The target is a MarR family winged helix-turn-helix transcriptional regulator from Alphaproteobacteria.

Target sequence: MNDPSSRDAETASLLRQAVGTLSRRLRQAGKSQGDPQEGPVSLAGLSVLARLHRGGARTPSALAIEEHMQPQSLTRVLAALEEKGFISRSADPADRRQVLVRLTEDGTALLREEARRRDEWLRSALATLSPTERDLLRLAAGLMLDLDARTG

Starting binder, a nanobody numbered sequentially along its chain: QVQLAESGGGLVQAGGSLRLSCAASGRTLTTFREGWFRQAPGKERDFVAGILVDSGITYYADSVKGRFTITRDNYKNTLYLQMDSLKPEDTAVYYCKGLYLDDEVDLVLQVWGQGTLVTVSS

All structures and outcomes here are computed predictions of the binding interface, not measurements.

## Step 1: F32Y

Following F32Y, the binder is predicted to hold the target about as tightly as the starting design does. Binder F32, in CDR1, lies against target R138 and G142. Tyrosine keeps both contacts and adds a hydrogen bond to the R138 backbone, perhaps only repaying the cost of taking its hydroxyl out of water. The starting design remains the incumbent, the best so far.

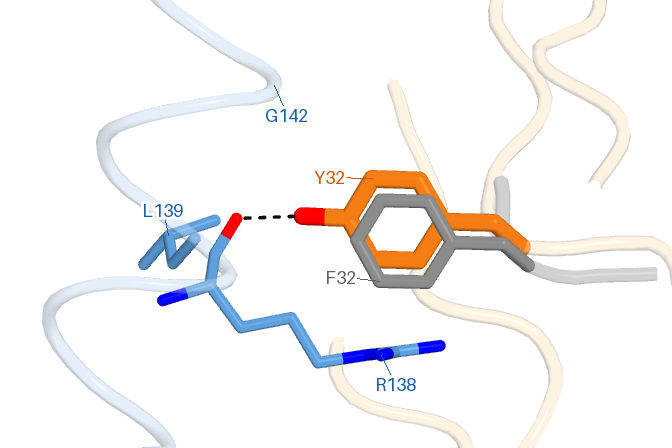
F32Y beside target R138, L139 and G142, with the old side chain gray, the new one orange and target residues blue. In every panel, a dashed line is a polar contact in that particular model; the text follows the consensus of the predictions, so the two can differ.

## Step 2: R27Q+L107V

When R27Q+L107V is modeled, the complex is destabilized. In the incumbent, R27 of CDR1 grazes target H53, and L107 of CDR3 grazes target A50 and H53. The variant cannot be placed reliably on the target, so there are no new contacts to explain the loss. Neither substitution is kept.

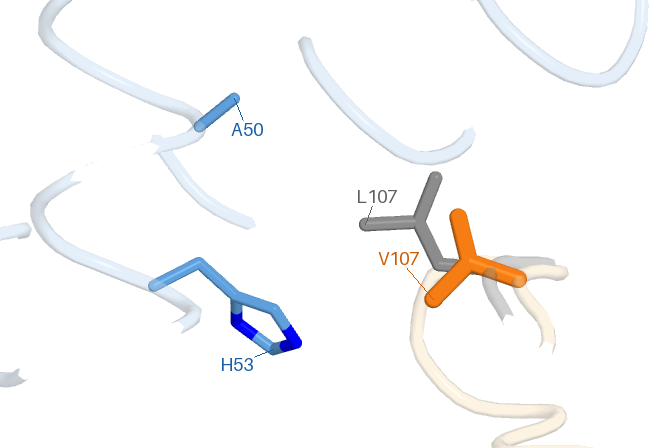
L107V with target A50 and H53.

## Step 3: D103Y

There is reason to expect that D103Y makes binding neither stronger nor weaker. Neither aspartate nor tyrosine at this CDR3 position stays in contact with the target, which may be why so different a side chain is tolerated. Binder K97 loses its packing against target A149 at no evident cost, and the incumbent stands.

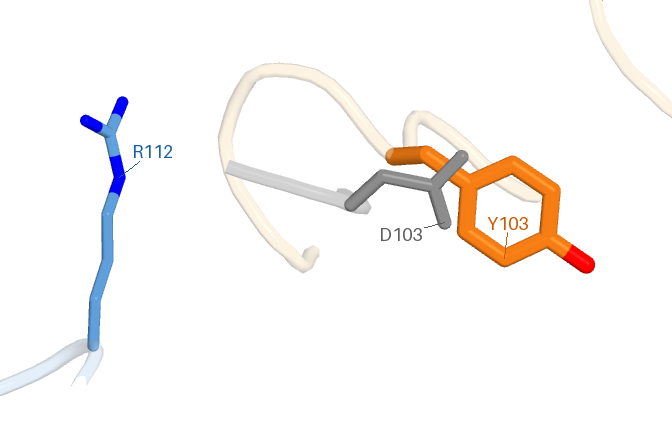
D103Y with target R112.

## Step 4: V105L

V105L, when placed in the incumbent, leaves predicted binding about where it was. Binder V105, in CDR3, nestles against target H53, T108 and L111, whereas the longer leucine only brushes H53. Binder K97 and D102 lose their hydrogen bonds to the target, while binder R45 gains a backbone hydrogen bond to target R150 and binder L107 settles against target H53. These and other shifts may cancel, and valine stays.

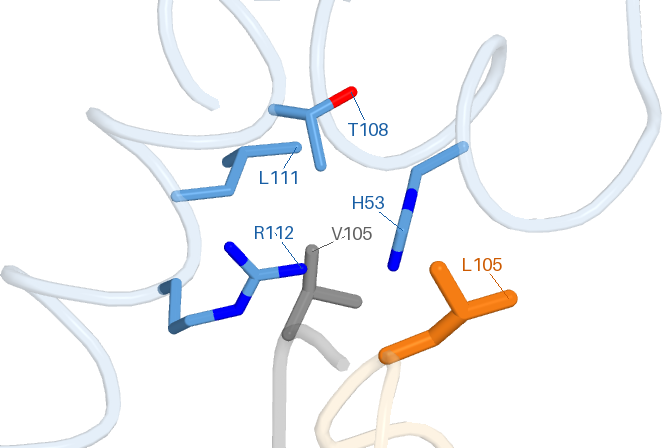
V105L among target H53, T108, L111 and R112.

## Step 5: R27S+L107W

According to the model, R27S+L107W likely has no appreciable effect on binding. The serine, like the arginine it replaces, hardly reaches the target. The tryptophan spreads across target L43, L46, S47 and A50, where leucine makes only glancing contact with A50 and H53. Binder D106 also gains a salt bridge to target R123, while binder E104 leaves target T108. The broader footprint brings no net advantage, and the pair is set aside.

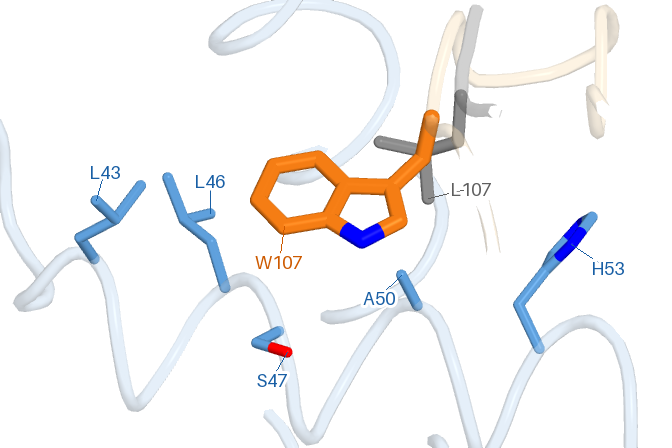
L107W with target L43, L46, S47, A50 and H53.

## Step 6: L109I

With L109I, computed binding is essentially unaffected. Either isomer at this CDR3 position rests against target R54, suggesting that the contact is indifferent to where the side chain branches. Binder E44 gains packing against target T151, but the incumbent is unchanged.

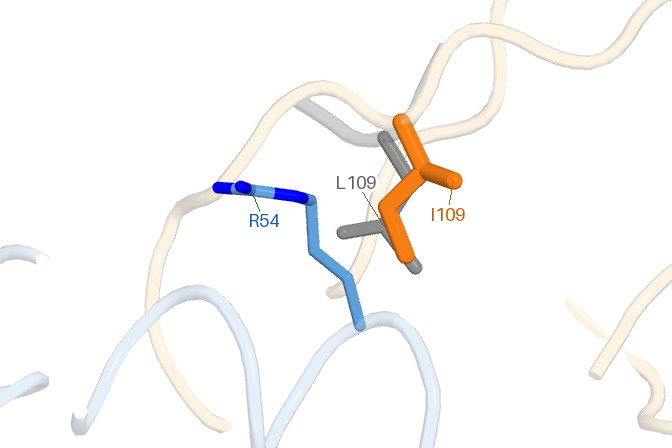
L109I beside target R54.

## Step 7: D106G+L109E

Following D106G+L109E, the binder is predicted to bind far more tightly, and this variant becomes the incumbent. Binder D106 skims target R112 and A115, and glycine skims only A115. Binder E109 lies against target R54, as the leucine does. Elsewhere, binder E104 trades packing against target T108 for a salt bridge with target R112, and binder E44 meets target T151.

Glycine may let CDR3 adopt a better-fitting backbone shape. Glutamate may suit the positive charge of target R54, although no salt bridge appears between them. Since the substitutions arrive together, neither can be given the credit.

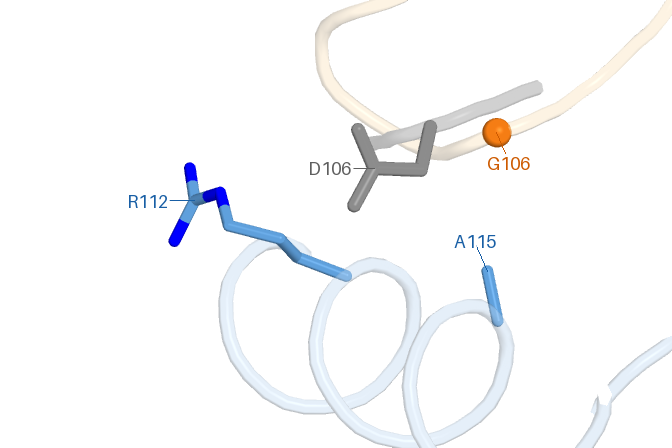
D106G with target R112 and A115.

## Step 8: V105T

When V105T is modeled, the complex loses stability. Threonine has nearly the shape of valine and keeps its contacts with target H53 and L111, though binder F37 parts from target A149. The likely penalty is a hydroxyl in place of a methyl group beside the target's nonpolar leucine. Valine is retained.

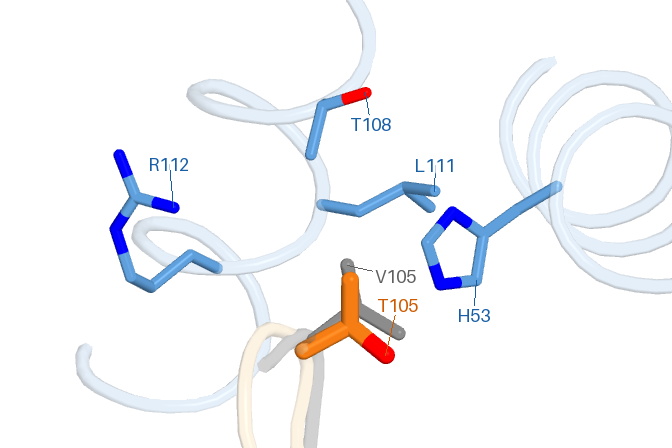
V105T among target H53, T108, L111 and R112.

## Step 9: L99I

There is reason to expect that L99I makes binding stronger. Both residues at this CDR3 position press against target L145, so the contacts alone do not explain the gain. Isoleucine branches closer to the backbone and may fit more snugly or steady the loop. The substitution joins D106G+L109E in the incumbent.

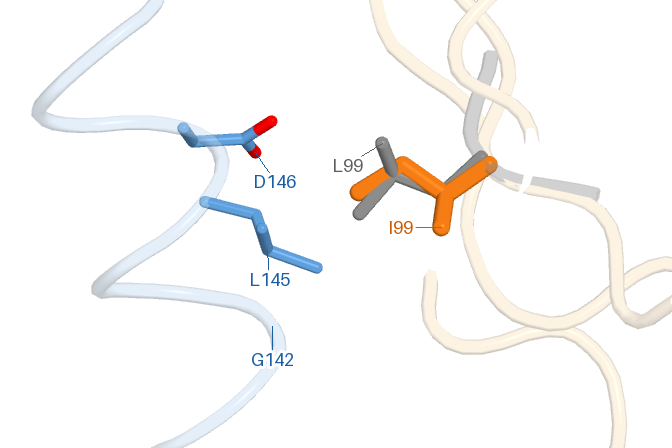
L99I with target G142, L145 and D146.

## Step 10: F32Y+G106I

F32Y+G106I, when placed in the incumbent, shifts predicted binding unfavorably. Yet contacts are added: the tyrosine hydrogen-bonds to the backbone of target R138 and G142, the isoleucine lies against target L111 and R112, and binder Y59 reaches target L143. Because F32Y alone is neutral in the starting design, suspicion falls on G106I, which may restrict a loop that benefits from glycine's freedom. That substitution is not tested alone, and the pair is dropped.

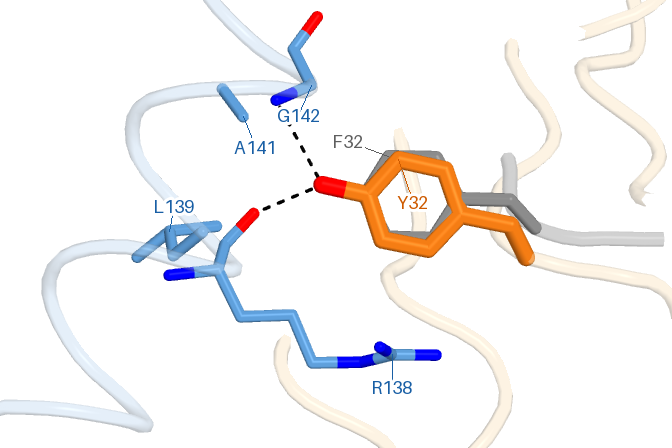
F32Y with target R138, L139, A141 and G142.

## Step 11: R27Y+D54Y

From what the model says, R27Y+D54Y likely diminishes binding greatly. In the incumbent, R27 now hydrogen-bonds to target H53, and D54 of CDR2 forms a salt bridge with target R138. The variant has no dependable placement on the target and is discarded. Replacing two charged partners with bulky neutral rings is a plausible cause, though their shares cannot be separated.

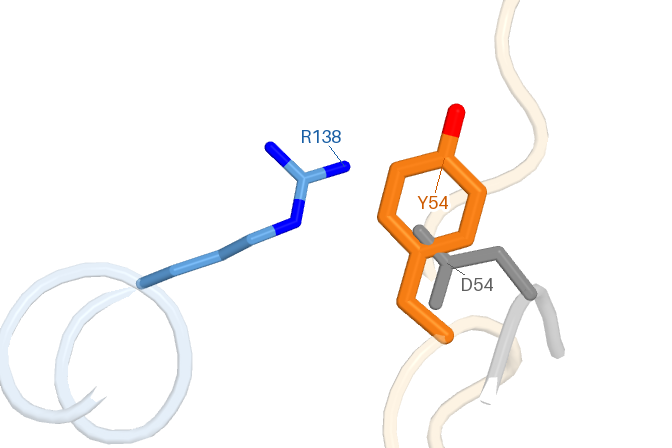
D54Y beside target R138.

## Step 12: R27H+E104W

With R27H+E104W, predicted binding suffers badly. The shorter histidine loses arginine's hydrogen bond to target H53 and finds no lasting contact. Tryptophan lies against target T108 and R112 but gives up glutamate's salt bridge and backbone hydrogen bond to R112. Binder E109 also leaves target R54. The new packing apparently cannot replace the lost interactions, and the incumbent stands.

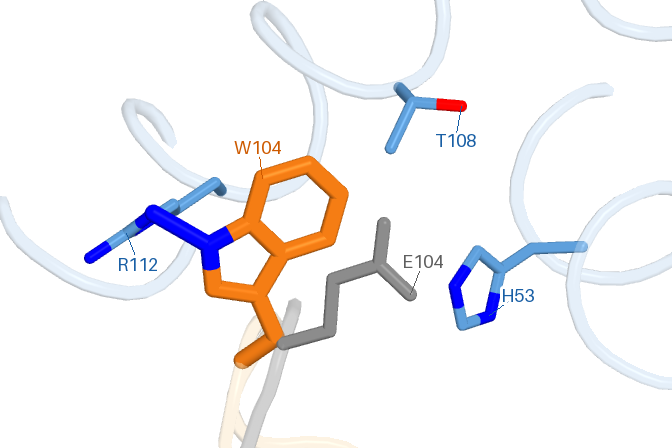
E104W with target H53, T108 and R112.

## Step 13: V105Y

Following V105Y, the binder is expected to bind less tightly. Tyrosine keeps valine's contacts with target H53 and L111 and extends to T108 and R112, but binder E104 loses its backbone hydrogen bond to target R112. The ring may crowd the neighboring loop. With leucine tolerated earlier and threonine disfavored, this position seems to prefer a modest, wholly nonpolar side chain, and valine stays.

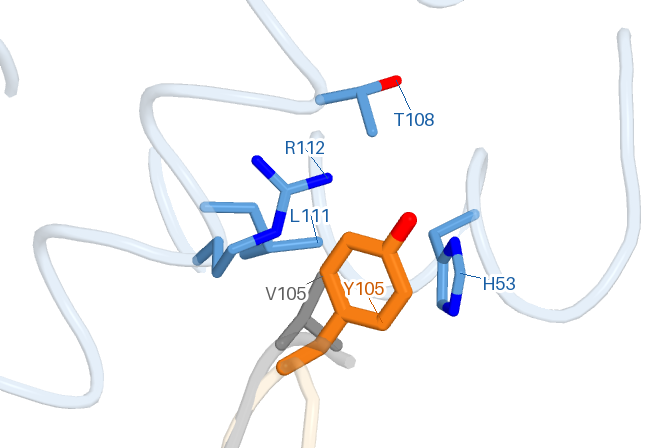
V105Y among target H53, T108, L111 and R112.

## Step 14: D102E

When D102E is modeled, the complex is destabilized. Binder D102, in CDR3, hydrogen-bonds to target H53, and glutamate keeps that bond while adding packing. Binder V105 and L107 also gain contacts, with target R112 and H53 respectively. None of this explains the loss, although a longer, more flexible side chain may cost more to hold in place. Aspartate is retained.

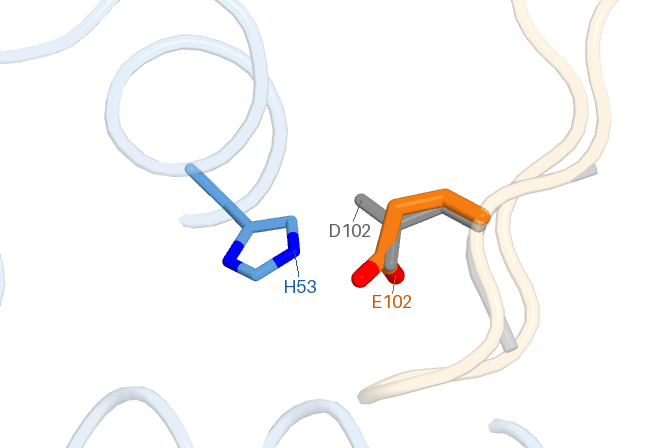
D102E beside target H53.

## Step 15: I99A

There is reason to expect that I99A makes binding weaker. Isoleucine sits against target L145, which alanine scarcely reaches. New contacts from binder R33, F47 and Y59, to target G142, R150 and L143 respectively, do not make up the difference. Together with L99I, this suggests that both nonpolar bulk and shape matter here. Isoleucine stays.

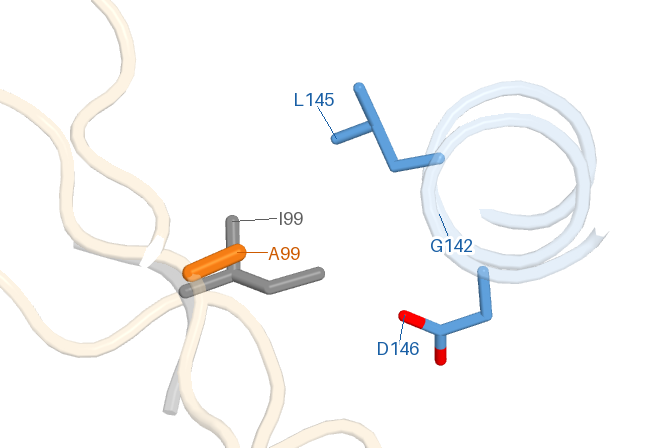
I99A with target G142, L145 and D146.

## Step 16: Y59R

Y59R, when placed in the incumbent, leaves computed binding much where it was. Binder Y59, in CDR2, rests on target L139, whereas arginine rests on target L143. One leucine contact seems to serve about as well as the other, and the incumbent keeps its tyrosine.

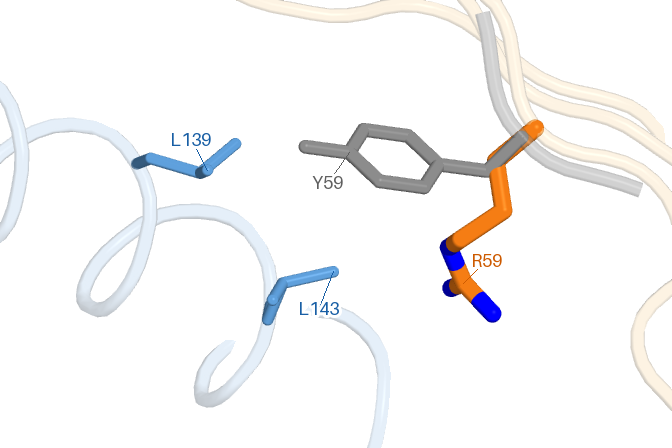
Y59R with target L139 and L143.

## Step 17: L52E

From what the model says, L52E likely enhances binding. Glutamate at this CDR2 position keeps leucine's contact with target L139, while binder I57 gains packing against L139 and binder Y59 against target L143. The loop may settle more closely on the target helix. The negative charge may also suit nearby target R138, although the glutamate forms no salt bridge. The substitution is carried into the incumbent.

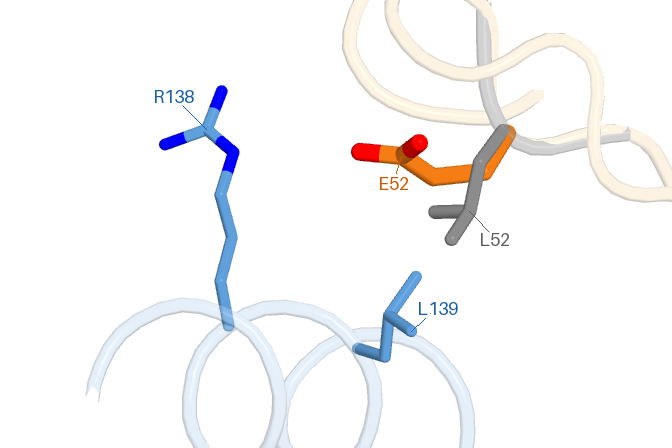
L52E beside target R138 and L139.

## What the target asks of a binder

The best design in the series carries L52E+L99I+D106G+L109E. It is predicted to bind far better than the starting design, and its interface is modeled with confidence.

Final sequence: QVQLAESGGGLVQAGGSLRLSCAASGRTLTTFREGWFRQAPGKERDFVAGIEVDSGITYYADSVKGRFTITRDNYKNTLYLQMDSLKPEDTAVYYCKGIYLDDEVGLVEQVWGQGTLVTVSS

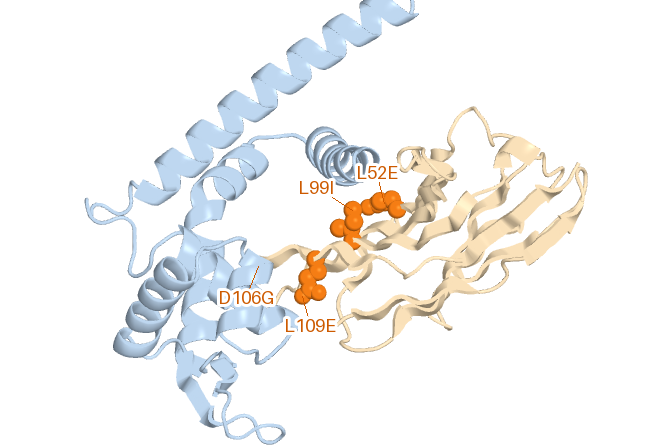
The whole final complex, with the target pale blue, the binder pale orange and the side chains that differ from the start as orange spheres.

The predictions favor a binder that engages two helical surfaces. On the first, from target R138 to R150, charges are paired: binder D54 with target R138, binder R33 and K97 with target D146, and binder D46 with target R150. Binder F32, F37 and W112 supply aromatic packing. Most of these positions are never varied, so their roles are inferred from the structure. The substitutions favor a substantial aliphatic side chain at binder position 99, facing target L145, with isoleucine preferred to leucine or alanine. They also favor glutamate over leucine at binder position 52, beside target L139.

On the second surface, formed by target H53, R54, L111 and R112, the predictions favor a short acid at binder position 102 and a modest aliphatic residue at 105. Glycine at binder position 106 and glutamate at 109 are favored as a pair. Binder R27 and E104, which hydrogen-bond to target H53 and R112, appear worth keeping, though the evidence for them, as for binder D54, comes only from paired substitutions.

The predictions argue against exchanging these charged partners for aromatic rings, trimming binder position 99, lengthening 102, or placing a polar or aromatic side chain at 105. Added contact alone is a poor guide, since several variants touch more of the target with no gain in predicted binding.